# Reshaping a minibinder for a Pseudomonas response regulator

Our target was a response regulator from Pseudomonas, possibly a single domain of it: MNDLFYPTVLVAEDDPALRALAAAALEDLGIQVRTAGSADEAYVLLKAERFSLLLTDVVMPGALDGWELSWLAHELDPAMALIVTSGYHDRLNDKLPPGAMFLPKPWTLDALYALVGGSEQASA

We started from this 76-residue minibinder: VRDEDLSVEERLERLRRMAILFFRAAQRFNREGEEYLRRGGGEEDERRAERAFLKGRQANILRENIVRRRAARILQ

A model of the two together, with the target as the first chain:
């Protein structure tokens, strides 16, 4: 049984199929997952609950985008880990909040696990 | 009692259903990409096709991971 670096994760993804797939993959690792279909919904959840990690897509429709969400999340809880995912044509030069991690699409579970594991002992 | 206390049978069935959902999602995204290419609308439709195919690749990579994890649990 691996100790979880990030036992509670919020996934912000606007595509309902990808959102469900990401949640299922993380839940299979034993992580408690909440999902949001927009950055606006994710921000409401971040204000109402505590999470160890936010995994957010850069490009999402709505009043907020994923870049804005990442900075708001950092302001709410600087100790929460942040992974920002992007596709082929996304803005890659924008500054991320301090300590944020970047995960280019398409990502594998191995790549995600390398980021969420944090240390060699966490990945045993 | 927590969700991780589900029976082995319940966990395997959940993984099977998820693999089916991942498979269907990948096929849907790939058909979406092919539809954009069939329209012949130039660079914009090509970009939309590329984004759809990327989603299909993402779904299939995750599906393969779940299938492998399910198979490993059956052998245990």
């Amino acid at each position: 049984m691996n100790d979880l670096f990030y036992p509670t994760v919020l996934v912000a993804e606007d595509d309902p199929a990808l959102r469900a797939l990401a949640a299922a993959a993380l839940e299979d690792l034993g992580i408690q997952v909440r999902t949001a279909g927009s950055a606006d919904e994710a921000y409401v959840l971040l204000k109402a609950e505590r999470f160890s990690l936010l995994l957010t897509d850069v490009v999402m429709p709505g009043a907020l985008d994923g870049w804005e969400l990442s900075w708001l999340a950092h302001e709410l809880d600087p100790a929460m880990a942040l992974i920002v995912t992007s596709g082929y044509h996304d803005r890659l030069n924008d500054k991320l909040p301090p300590g944020a991690m970047f995960l280019p699409k398409p990502w594998t579970l191995d790549a995600l696990y390398a980021l969420v594991g944090g240390s060699e002992q966490a990945s045993a | 009692v927590r969700d991780e206390d589900l029976s082995v049978e319940e966990r395997l069935e959940r993984l099977r259903r998820m693999a089916i959902l991942f498979f269907r999602a990948a096929q849907r995204f790939n058909r979406e990409g092919e539809e954009y290419l069939r329209r012949g609308g130039g660079e914009e439709d090509e970009r939309r096709a590329e984004r759809a195919f990327l989603k299909g690749r993402q779904a299939n990579i995750l599906r393969e991971n779940i299938v492998r994890r399910r198979a490993a649990r059956i052998l245990q």

Let's look at the site. The target's helices offered a nonpolar surface, including L18, L21, A24 and L109, flanked by acidic D15 and D28. Beside it ran a loop from K105 to T108. The binder lay across this surface with two helices, the second making most of the contacts.

All the structures and binding effects I'll describe were computed, not measured. Each round made one replacement in the running best.

## 1. R69→K

Binder R69, on helix 2, formed a salt bridge with target D28. Carrying R69→K, the modelled complex appeared about as stable as the starting one, so arginine stayed. Lysine only grazed target D28 and Y113. Perhaps the bridge was dispensable because binder R73 also paired with that aspartate.

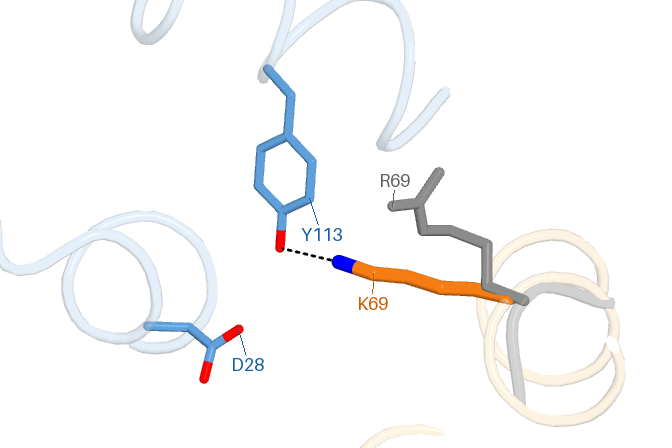
R69→K with the old binder laid onto the new pose, showing the old side chain in gray, the new in orange, and target D28 and Y113 in blue. Here and below, any dashes link polar atoms that lie close in one sampled model; only those that persist from model to model count as bonds in the text.

## 2. F22→Q

On helix 1, binder F22 rested against target L21 and A24. The prediction was that F22→Q strengthened binding, and it became the running best. Glutamine still touched target L21 and hydrogen-bonded to the backbone of A17. The pose shifted, and binder R28 gained a salt bridge to target D15. Either new polar contact may have helped.

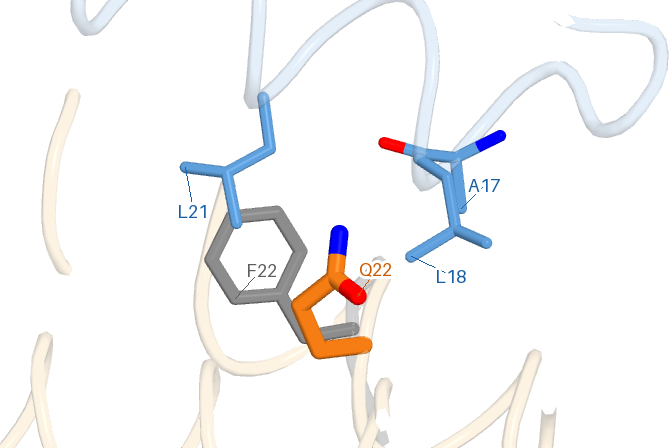
F22→Q near target A17, L18 and L21, with the old binder laid onto the new pose.

## 3. L21→F

Next door, the binder's own L21 just brushed target A17. With L21→F, predicted affinity climbed sharply, and the replacement was kept. Yet phenylalanine made no steady target contact. The pose moved again, bringing binder L62 onto target A22 and binder I66 onto target A24 and A25, while binder Q22 lost its hydrogen bond. I suspect an indirect benefit from reseating helix 2.

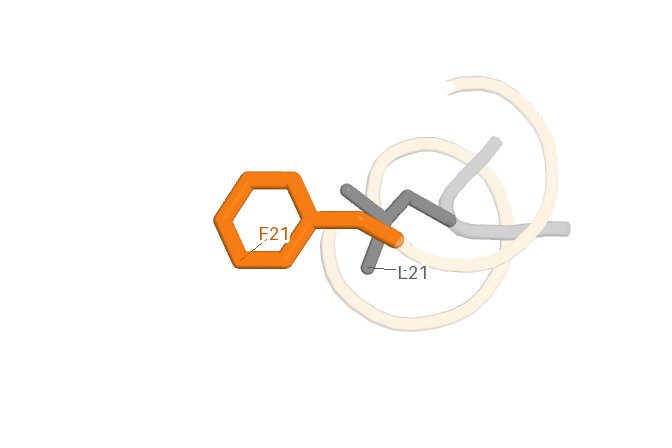
L21→F, with the old binder laid onto the new pose and no target residue close enough to draw.

## 4. I61→E

Binder I61, on helix 2, sat against target P106 and T108. According to the model, I61→E greatly decreased binding, so isoleucine stayed. The variant could not be placed with confidence. Pressing a carboxylate against proline would probably cost it water without supplying a partner.

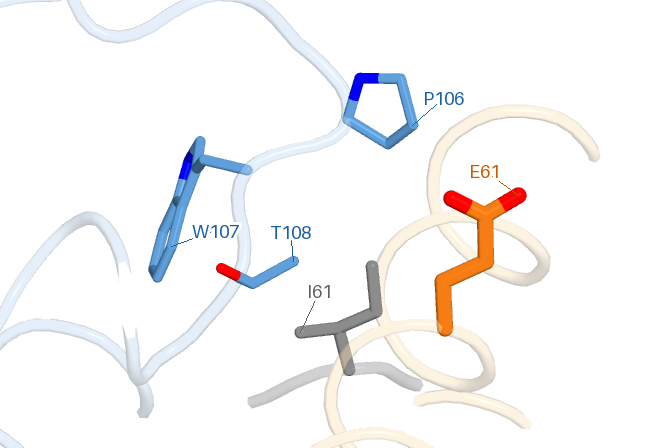
I61→E beside target P106, W107 and T108.

## 5. Q22→L

Back on helix 1, binder Q22 leaned on target L21. As for Q22→L, it was predicted to bind far more loosely and was dropped. Leucine touched the same residue, but helix 2 lost packing against target A22, A24 and D28. Since glutamine beat both phenylalanine and leucine, a polar side chain here may favor a better overall seating.

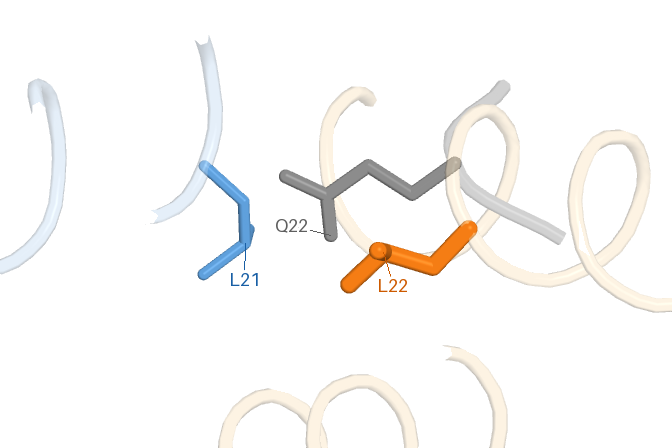
Q22→L beside target L21, with the old binder laid onto the new pose.

## 6. Q58→K

Binder Q58, on helix 2, nestled among target L18, P106 and W107, with hydrogen bonds to the tryptophan's backbone and side chain. With Q58→K, the computed complex appeared far less stable, and glutamine remained. No reliable pose emerged. An amide both donates and accepts hydrogen bonds, whereas lysine only donates, which likely made it a poor substitute.

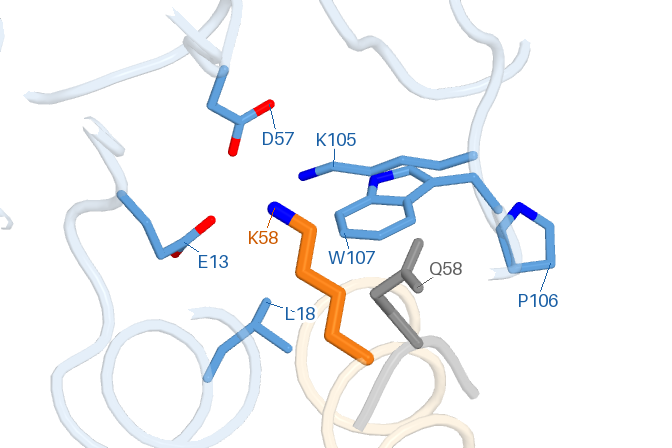
Q58→K laid onto the earlier pose, among target E13, L18, D57, K105, P106 and W107.

## 7. F23→R

Binder F23, on helix 1, had no lasting contact with the target. F23→R was predicted to strengthen binding and was carried forward. Arginine found no steady partner either, although binder F29 gained packing against target L18. The contacts don't really explain this gain.

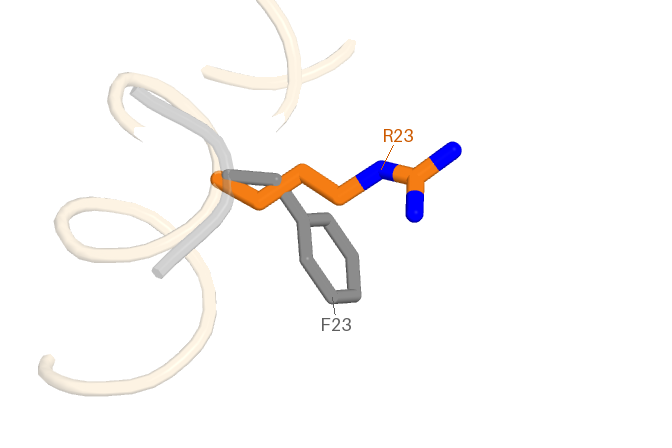
F23→R, with no target residue near enough to draw.

## 8. A59→H

Binder A59, on helix 2, lightly touched target L18 and L21. With A59→H, modelled affinity slipped, so alanine stayed. Histidine hydrogen-bonded to target D15 and lay against A17 and L18, but the pose shifted and binder R28 lost its bridge to target D15. The ring's bulk apparently cost more than its contacts earned.

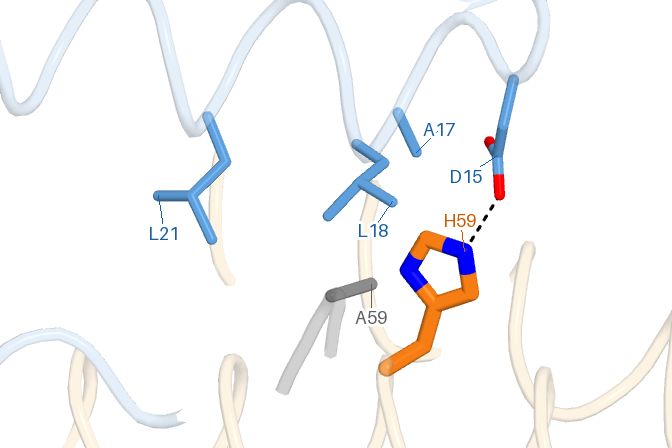
A59→H near target D15, A17, L18 and L21.

## 9. E50→Q

Binder E50, on helix 2, touched target H89 and hydrogen-bonded to it. In the model, E50→Q left binding essentially unaffected, and it was not adopted. Glutamine held no steady target contact, suggesting that the interaction had contributed little.

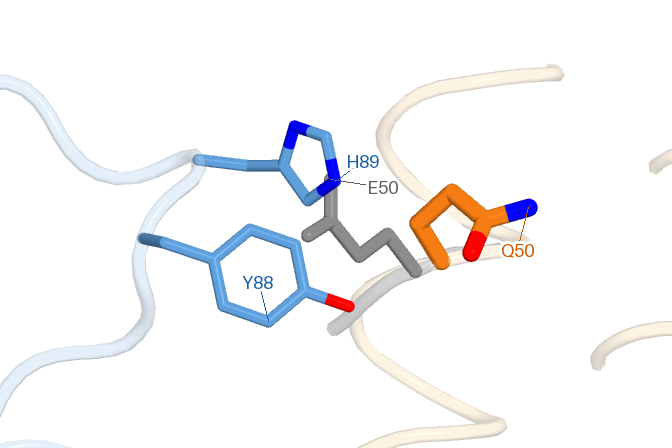
E50→Q with target Y88 and H89.

## 10. L62→V

Binder L62, on helix 2, fitted against target L21, A22 and W107. The L62→V variant was predicted to bind much more loosely and was discarded. Its pose was uncertain. Valine is also nonpolar, but it is shorter and less comfortable in a helix, so it probably could not fill the same space.

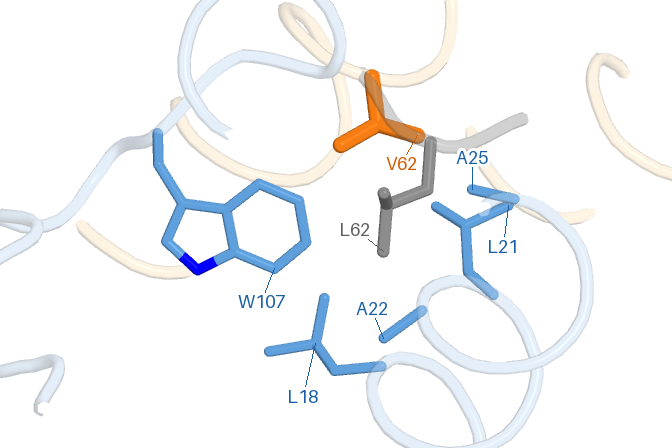
L62→V among target L18, L21, A22, A25 and W107.

## 11. R70→H

Toward the end of helix 2, binder R70 lay against target D28 in a salt bridge. Carrying R70→H, the predicted complex looked far less stable, so arginine stayed. Histidine hydrogen-bonded to target D28, but being shorter and mostly neutral, it presumably could not replace the charge pair.

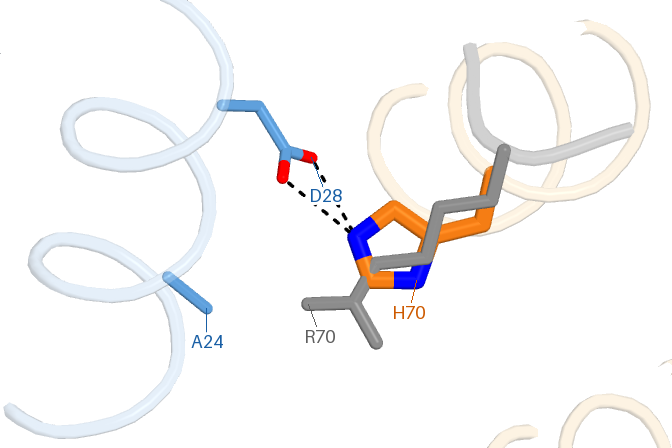
R70→H near target A24 and D28.

## 12. N65→Q

Binder N65, on helix 2, rested on target L109. The calculation suggested that N65→Q strengthened binding, making it the running best. Glutamine touched target T108 as well as L109 and hydrogen-bonded to the latter's backbone, so the extra methylene likely supplied useful reach. Elsewhere, binder Q22 regained its bond to target A17, while binder K55 lost bridges to target E13 and D14.

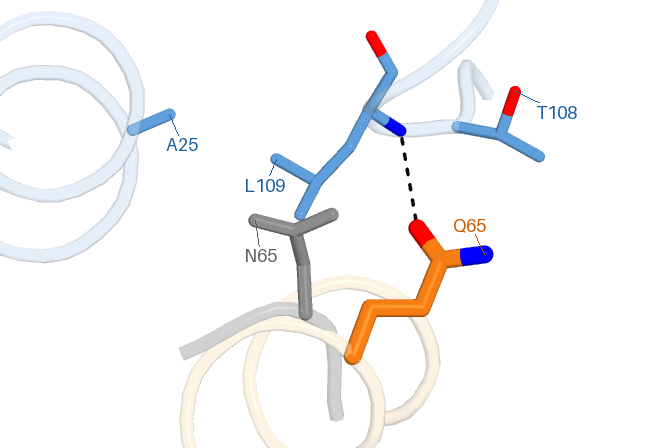
N65→Q with target A25, T108 and L109.

## 13. I61→L

Binder I61 still contacted target P106 and T108. Where I61→L was made, computed affinity fell, and isoleucine was retained. Leucine kept target T108 but lost P106. Taken with round 4, this suggests that the position needed isoleucine's shape as well as its nonpolar character.

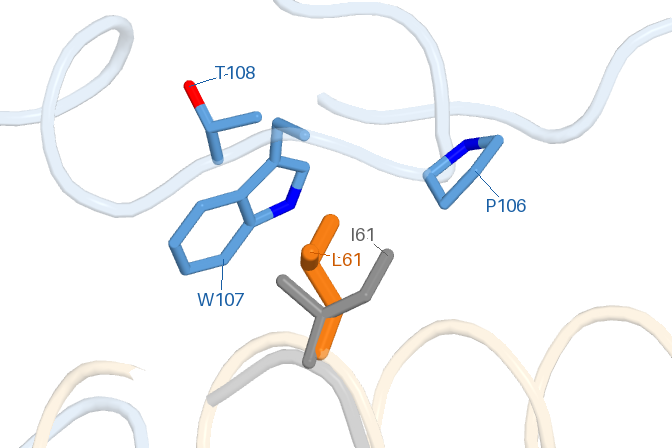
I61→L beside target P106, W107 and T108.

## 14. E64→D

Binder E64, on helix 2, had no steady partner on the target. According to the model, E64→D left binding about the same, and glutamate stayed. Aspartate had no partner either, so shortening this acid probably mattered little to the interface.

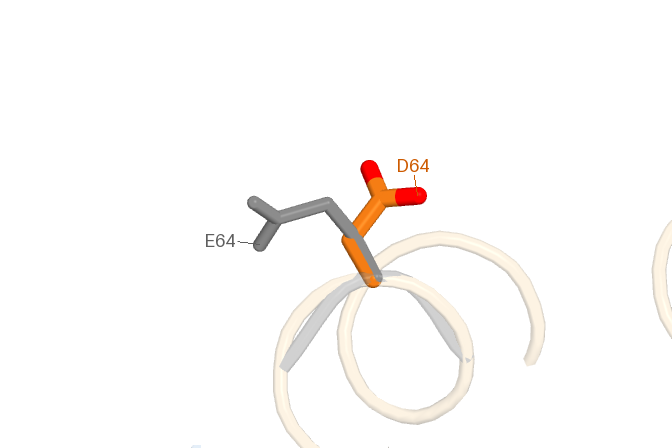
E64→D, with no target residue within drawing distance.

## 15. R51→H

Binder R51, on helix 2, formed a salt bridge with target D90. As for R51→H, it was predicted to bind much like the running best, which stood. Histidine only skimmed target Y88, while binder R70 gained a bridge to target E27 and a hydrogen bond to the backbone of A24. The lost bridge was perhaps minor, or offset by those gains.

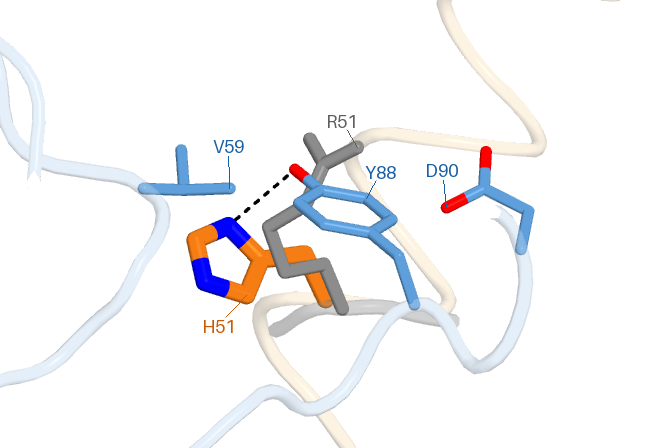
R51→H near target V59, Y88 and D90.

## 16. L54→T

Binder L54, on helix 2, lay across target K105 and P106. With L54→T, the modelled complex appeared about as stable as before, and leucine stayed. Threonine kept only target K105, but binder R57 picked up target P106 and binder R47 met target H89, possibly compensating.

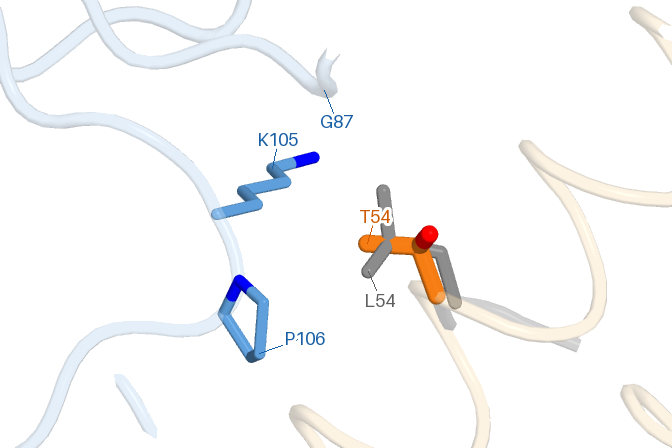
L54→T with target G87, K105 and P106.

## 17. L54→E

The same binder leucine, against target K105 and P106, now became glutamate. L54→E was predicted to weaken binding greatly and was rejected. Glutamate touched target K105 without forming a salt bridge, and binder F21 and Q22 lost hold of target A17. Since threonine was tolerated, I'd suspect the charge more than the lost packing.

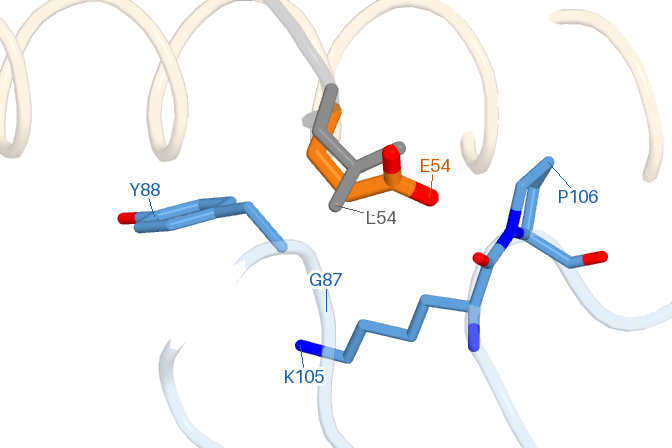
L54→E near target G87, Y88, K105 and P106.

## 18. A59→Q

Binder A59 made only glancing contact with target L18 and L21. With A59→Q, expected affinity dropped, and alanine stayed. Glutamine packed against both leucines, yet like histidine it fared worse than alanine. There was probably little room to spare.

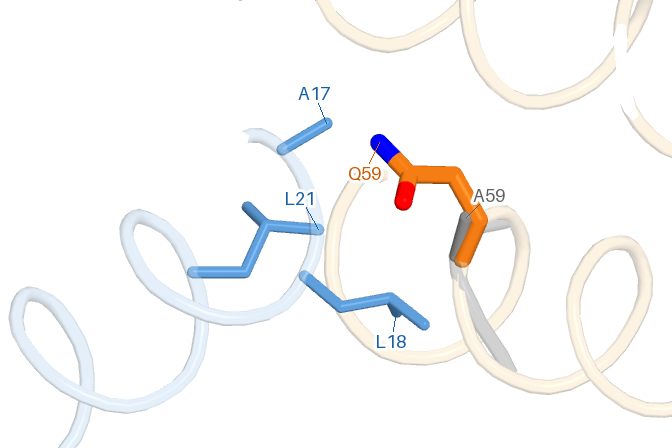
A59→Q beside target A17, L18 and L21.

## What this target wants

The overall best came from round 12. It carried L21→F + F22→Q + F23→R + N65→Q and was predicted to bind far better than the start, with a confidently modelled interface.

Here is its sequence: VRDEDLSVEERLERLRRMAIFQRRAAQRFNREGEEYLRRGGGEEDERRAERAFLKGRQANILREQIVRRRAARILQ

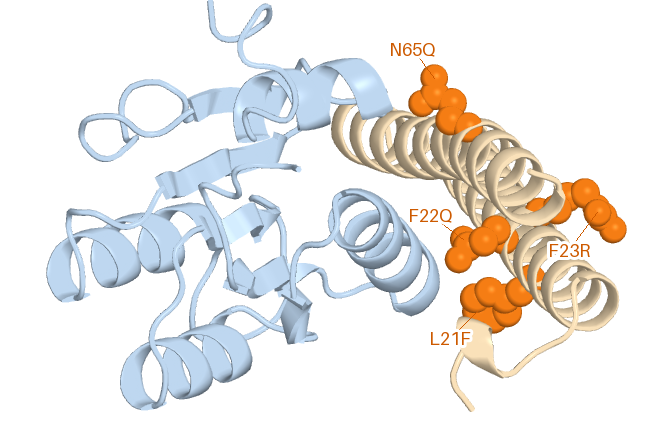
The whole final complex, with the target pale blue, the binder pale orange, and side chains that differ from the start as orange spheres.

So what should you take away? The predictions favored a closely fitted helix 2. They wanted glutamine at binder position 58 to hydrogen-bond with target W107, and another at binder 65 to reach the backbone of target L109. Between these, they favored binder I61 against target P106 and T108, and binder L62 against target L21, W107 and L109. Binder R70, paired with target D28, mattered greatly, whereas the salt bridges from binder R51 and R69 could each be given up.

On helix 1, the predictions preferred polar glutamine at position 22, with phenylalanine at 21 and arginine at 23, the last two probably acting indirectly.

They disfavored acids at binder positions 54 and 61, lysine at 58, bulk at 59, and even the modest changes to leucine at 61 and valine at 62. Against this target, a new contact was no guarantee of tighter predicted binding, and how the whole binder settled seemed to count as well.